Client: A phenylalanine on a helix sits at the centre of this site on Arabidopsis photosystem II repair protein PSB27-H1.

The target sequence is: AEDEEYIKDTSAVISKVRSTLSMQKTDPNVADAVAELREASNSWVAKYRKEKALLGKASFRDIYSALNAVSGHYVSFGPTAPIPAKRKARILEEMETAEKALTRGR

The starting nanobody is: EVKLVESGGGLVQPGGSLRLSCAASGRTLSTAPMGWYRQTPGKQRDLVAGIYDDGDALYGDSVKGRFTISRDNTKNTVYLQMNSLKPEDTAVYYCAAYVPTPLWPKVTDYWGQGTQVTVSS

Modelled complex:
């Protein structure tokens, strides 16, 4: 994939993680949002994990790690199970670090 | 390759307490997320509580404040302390472990046989 496409796709996934994890646990749309996030995560991973040029990028490693933590939570405990606060904060910090790396071409 | 065995269920009066245990064998689960679920006949299993390797925990709304999940990684065991029990807590309680696989985004889930908890006067 081209650098522009990678940046666009990765920014979209970061945005989706933030919006989904910011939802109130009582929001009736949480399950749909989680399903959309899982689909976006699966598509991103399938598209980019085979790109050898990306394996050395900090942005790729950090996003992959964060998506694995998010996806793993919902696969384990279900789409309505809230991510515990400490784990959520760590995931969002990884996303911020990844976004910084992404804008620097890293 | 993982076996989970629940214990500690039984009959208890409303307001009483029980402590469930889930012992894991075969493979060390010190890093796997684990949880307790419950099921009444004809219904889906509901998440009661979950716990991560670092002790970070989550609870279903109906049990929050009354139940406490904990783990002892040296004994490969997860516990559910159930206080202030109500008749609606009557169910079969299952222990589960979610072992990550190298194949994104899949986990291998392992389940115990279940232990019956009955809350009645």
């Amino acid at each position: 994939a081209e650098d522009e496409e990678y940046i666009k796709d990765t920014s979209a996934v970061i945005s989706k993680v933030r919006s989904t994890l910011s939802m109130q646990k009582t929001d009736p749309n949480v399950a749909d949002a989680v399903a959309e996030l899982r689909e976006a995560s699966n598509s991103w991973v399938a598209k980019y994990r085979k790109e050898k040029a990306l394996l050395g990028k900090a942005s790729f490693r950090d996003i992959y790690s964060a998506l694995n933590a998010v996806s793993g939570h919902y696969v384990s405990f279900g789409p309505t199970a809230p991510i515990p606060a400490k784990r959520k904060a760590r995931i969002l910090e990884e996303m911020e670090t990844a976004e910084k790396a992404l804008t620097r071409g890293r | 390759e993982v076996k989970l065995v629940e214990s500690g269920g039984g009959l208890v009066q409303p307001g009483g307490s029980l402590r469930l245990s889930c012992a894991a064998s075969g493979r060390t689960l010190s890093t796997a997320p684990m949880g307790w679920y419950r099921q009444t006949p004809g219904k889906q299993r509901d998440l009661v509580a979950g716990i991560y390797d670092d002790g970070d925990a989550l609870y279903g709304d109906s049990v929050k404040g009354r139940f406490t999940i904990s783990r002892d990684n040296t004994k490969n065991t997860v516990y559910l302390q159930m206080n202030s029990l109500k008749p609606e807590d009557t169910a079969v309680y299952y222990c589960a472990a979610y072992v990550p696989t190298p194949l994104w985004p899949k986990v291998t889930d392992y389940w115990g046989q279940g232990t019956q908890v009955t809350v009645s006067s």

How do they meet?

Consultant: Numbering sequentially along each chain, that is target F77, surrounded by binder P33, L47, Y52 and L58. Binder D53 and D54 form salt bridges with target R87, while binder W104 covers a patch around target V45, Y64 and L67. Every structure and effect on binding here is computed, not measured.

Client: Quick sanity check on M34L/L58Y/W104Y: predicted gain, loss, or wash?

Consultant: A large loss. Binder L58 normally rests on target F77, A81 and P84, but the variant has no reliable placement, so contacts cannot identify the culprit. The starting design remains our template, the best so far.

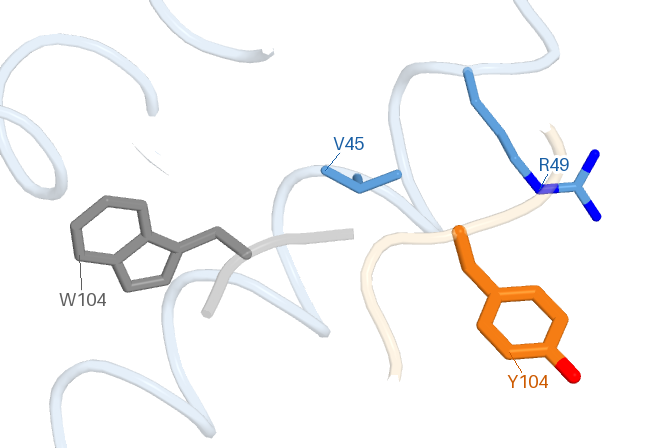
W104Y near target V45 and R49, with the old binder laid onto the new pose, the old side chain gray, the new orange and target residues blue. Dashes in these pictures mark polar contacts in a single prediction; the description keeps to bonds found in a majority of the models.

Client: Is Y52H/Y98H predicted to bind more strongly or weakly than the template?

Consultant: More strongly. In CDR2, H52 keeps the hydrogen bond to target H73 and now packs against it too. In CDR3, H98 keeps its bond to the target S76 backbone and adds F77. Smaller polar rings may nestle closer, though neither edit is isolated. Both enter the template.

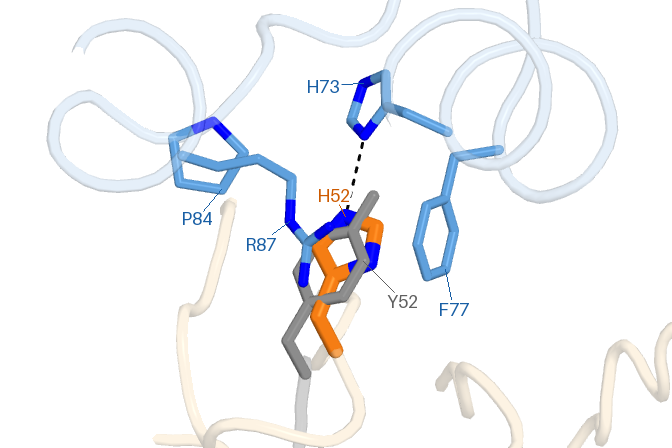
Y52H with target H73, F77, P84 and R87.

Client: Claim: D56E/W104Y/P105Q is a better predicted binder. Agree or disagree?

Consultant: Disagree; it's about equal, so the template stays. The longer E56 reaches salt bridges with target R87 and R90, and Q105 makes a backbone hydrogen bond to target R38. However, Y104 retains only target N68 from tryptophan's patch. Added charge pairing may offset lost packing.

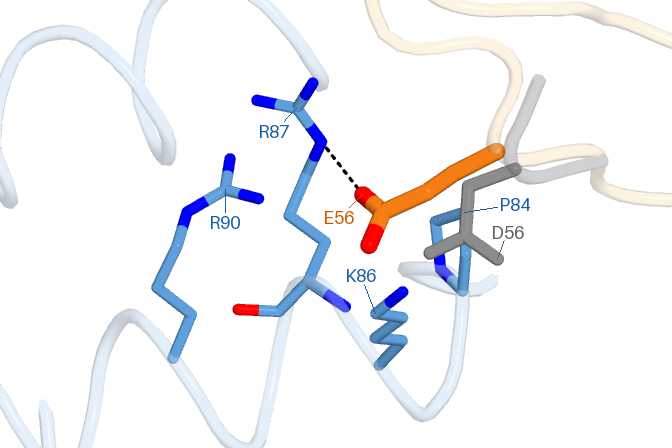
D56E with target P84, K86, R87 and R90.

Client: Does G50H/H98T/W104L help or hurt in the model?

Consultant: It hurts greatly, leaving no dependable pose. Histidine might crowd target F77, which binder G50 only grazes, while T98 and L104 give up rings that packed on the target. Those explanations remain guesses.

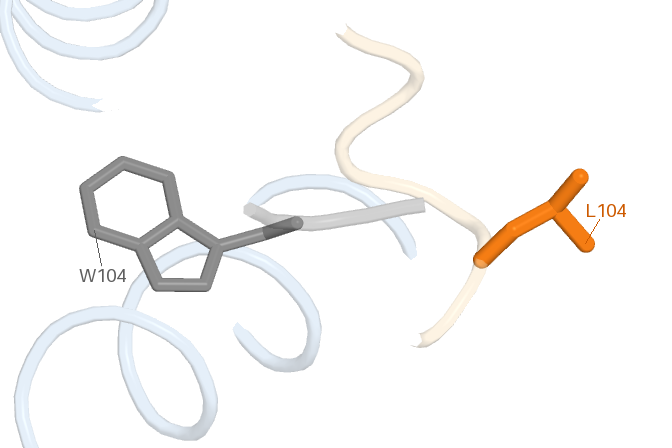
W104L, with the old binder laid onto the new pose and no target residue close enough to draw.

Client: Would you expect H52F/D56Y/H98Y to help this binder engage the target?

Consultant: No, it should hinder engagement severely. Phenylalanine cannot make binder H52's hydrogen bond to target H73, and D56Y removes an acid near target R87. With no trustworthy pose, the cause stays uncertain.

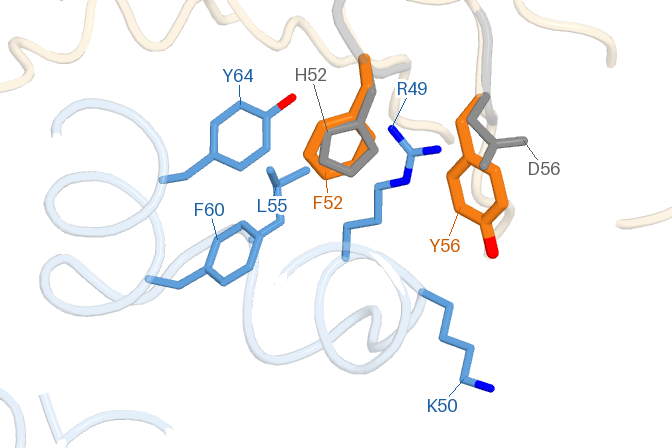
H52F/D56Y near target R49, K50, L55, F60 and Y64, with the old binder laid onto the new pose.

Client: In the model, does P33A/D53S/V107L tighten or loosen the complex?

Consultant: It loosens it. A33 keeps target F77 but loses S76, and S53 forfeits the salt bridge to target R87. L107 still meets target V75. Binder H98 also loses its hydrogen bond, so several losses may add up.

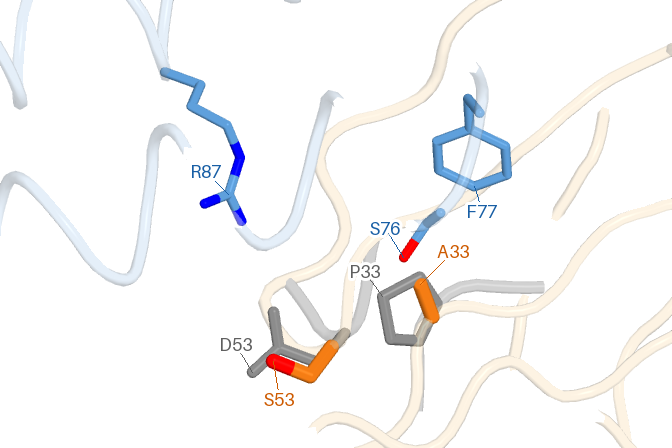
P33A/D53S with target S76, F77 and R87.

Client: Quick check on P33R/P102G: predicted gain, loss, or wash?

Consultant: A slight gain, and both edits join the template. In CDR1, R33 extends proline's coverage of target S76 and F77 to G72 and H73. It also brings positive charge near target R87, which may limit the benefit. Binder position 102 makes no lasting contact before or after.

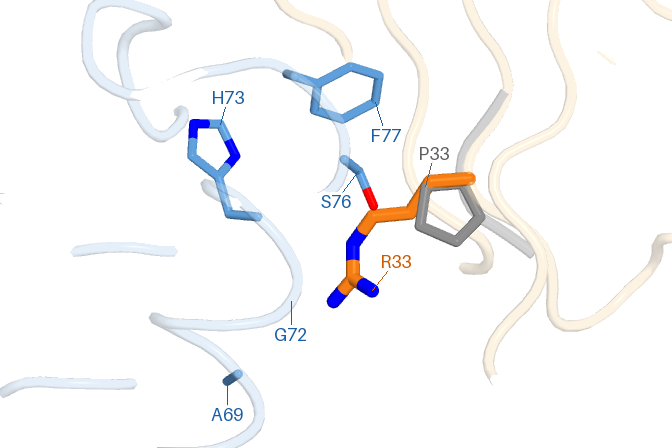
P33R with target A69, G72, H73, S76 and F77.

Client: Is M34L/P100V/V107L a stronger or weaker predicted binder?

Consultant: Slightly weaker. L34 still only brushes target F77, V100 skims target V75 and S76, and L107 keeps target V75. The edited residues add little, while binder H98 loses its hydrogen bond to the target backbone, possibly tipping the balance.

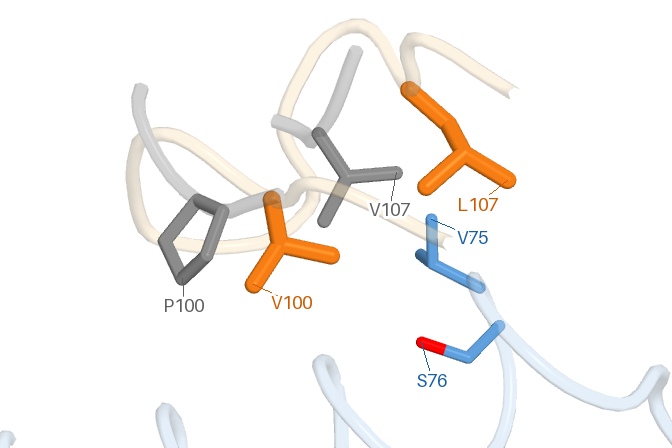
P100V/V107L with target V75 and S76.

Client: Claim: M34L/P100V/P105G binds better in the model. Agree or disagree?

Consultant: Disagree; it's about equal and is not kept. L34 changes little, V100 packs against target V75, and G105 loses proline's backbone bond to target R38. Binder L103 takes over target V45 and Y64 from binder W104, apparently an even trade.

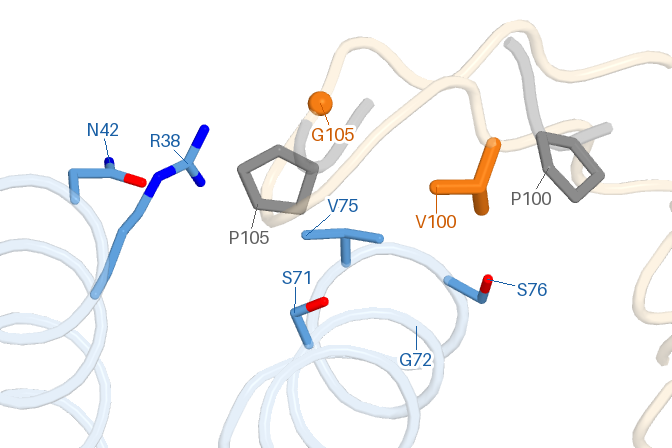
P100V/P105G with target R38, S71, V75 and neighbours.

Client: Does D54Q/H98Q/P105D help or hurt predicted binding?

Consultant: It hurts greatly. Q54 exchanges salt bridges with target R87 and R90 for a hydrogen bond to R90. Q98 bonds to target S76 but loses F77, and D105 loses target R38 and S71. New hydrogen bonds seem a poor substitute for the lost charge pairing and packing.

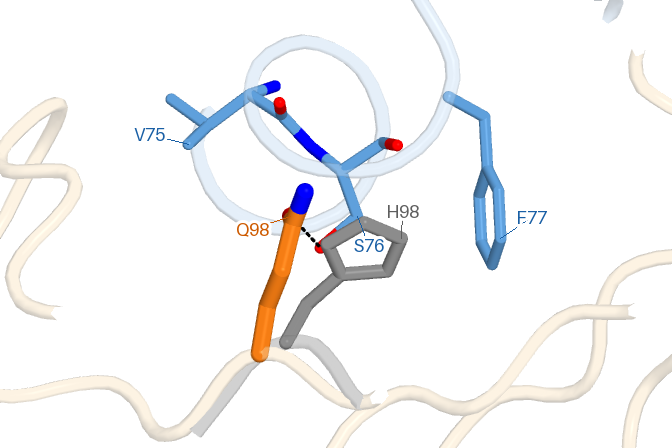
H98Q with target V75, S76 and F77.

Client: Would you expect R33S/H52Y to help engagement?

Consultant: No, it should hinder it. Of arginine's packing partners, S33 keeps only target F77. Y52 still hydrogen-bonds to target H73, but neither it nor binder L58 packs there now. Thinner coverage of that helix plausibly explains this step.

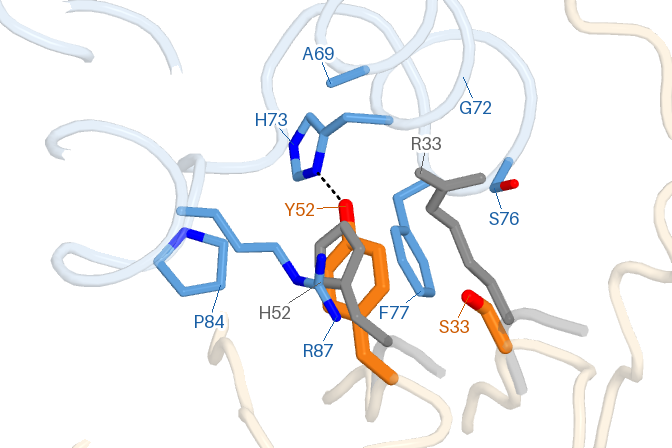
R33S/H52Y with target G72, H73, S76, F77 and neighbours.

Client: Does P100V/L103I tighten or loosen the modelled complex?

Consultant: It loosens it, although both positions gain contacts: V100 with target V75, and I103 with target V45, Y64, L67 and N68. Meanwhile binder W104 loses target V45 and Y64, and binder H98 loses its hydrogen bond. The additions may come at their neighbours' expense.

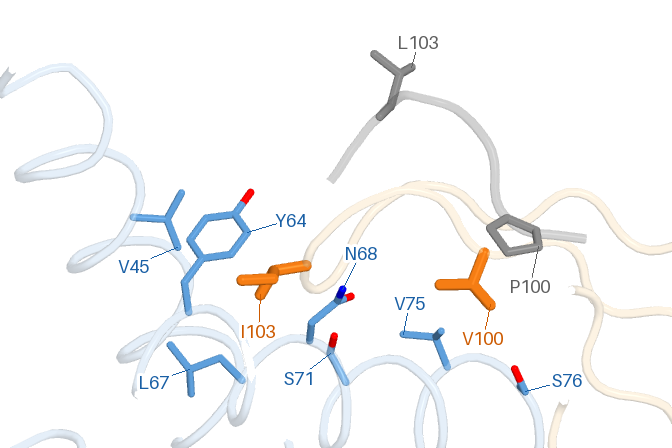
P100V/L103I near target V45, Y64, L67, N68 and V75, with the old binder laid onto the new pose.

Client: Quick check on D56Y/L58Y/W104Y: predicted gain, loss, or wash?

Consultant: A large loss, with no credible placement. This step replaces an acid paired with target R87, a leucine lying across target H73, F77 and P84, and the tryptophan on the hydrophobic patch. Their effects cannot be separated.

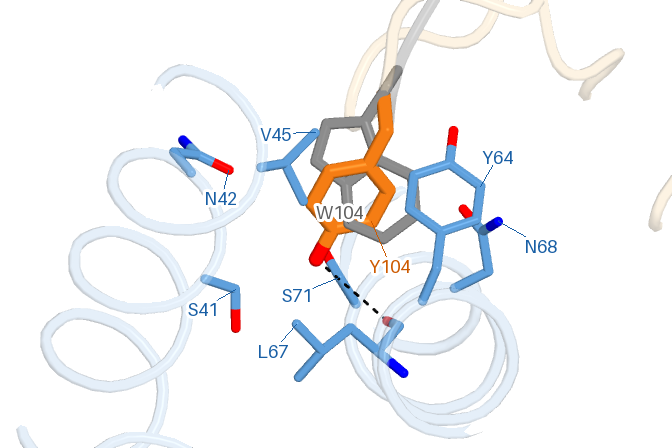
W104Y with target V45, Y64, L67, N68 and neighbours.

Client: Is R33Y/L103I/P105G predicted to be stronger or weaker than the template?

Consultant: Stronger, and it becomes the template. Y33 keeps arginine's packing, hydrogen-bonds to the target A69 backbone and removes the like charge near target R87. I103 occupies the patch around target V45 and Y64, while binder W104 moves to target V34, R38, S71, Y74 and V75 and bonds to S41. G105 hardly makes contact, but its flexibility may permit that shift. The credit belongs to the combination.

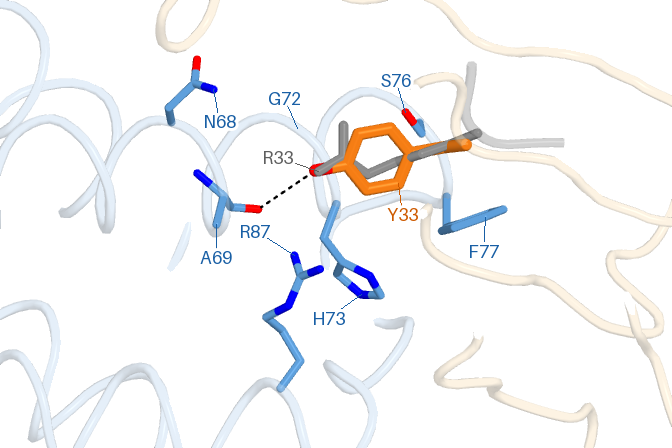
R33Y with target A69, G72, H73, S76, F77 and R87.

Client: Claim: W104F/V107A improves predicted binding. Agree or disagree?

Consultant: Disagree; it's about equal, so the template stands. F104 fills much the same site, losing the hydrogen bond to target S41 but keeping the backbone bond to S71. A107 nearly lets go of target V75. A smaller aromatic ring seems adequate here.

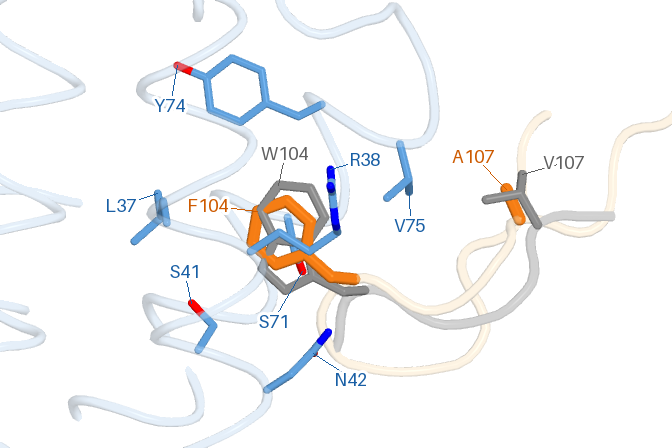
W104F/V107A with target L37, R38, S41, S71, Y74 and V75.

Client: Which design comes out best overall?

Consultant: The one carrying P33Y/Y52H/Y98H/P102G/L103I/P105G, predicted to bind far better than the start, with a confidently modelled interface.

Its sequence is: EVKLVESGGGLVQPGGSLRLSCAASGRTLSTAYMGWYRQTPGKQRDLVAGIHDDGDALYGDSVKGRFTISRDNTKNTVYLQMNSLKPEDTAVYYCAAHVPTGIWGKVTDYWGQGTQVTVSS

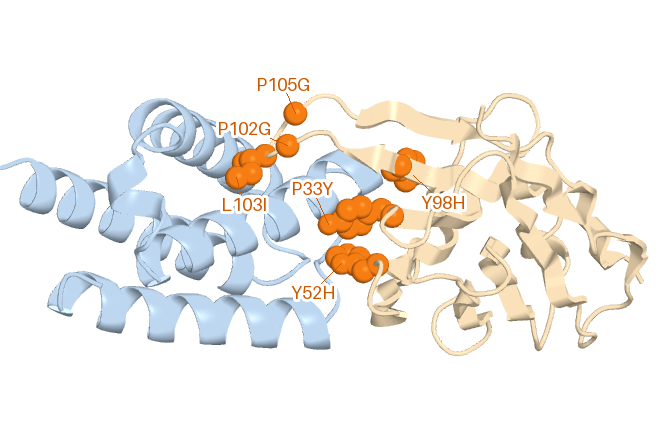
The whole final complex, with the target pale blue, the binder pale orange and side chains that differ from the start as orange spheres.

Client: So what does this target want from a binder?

Consultant: The predictions favor close coverage of target H73, S76 and F77, using binder tyrosine at 33, histidines at 52 and 98, and leucine at 58. They favor acids at binder 53, 54 and 56, facing the basic stretch around target R87. In CDR3, they favor aliphatic I103 against target V45 and Y64, and an aromatic at binder 104 beside target Y74, followed by glycine.

They disfavor designs with small residues at binder 33, tyrosine at 56 or 58, neutral replacements at 53 or 54, or either histidine replaced. Because these edits all come in groups, each single-position preference remains an inference.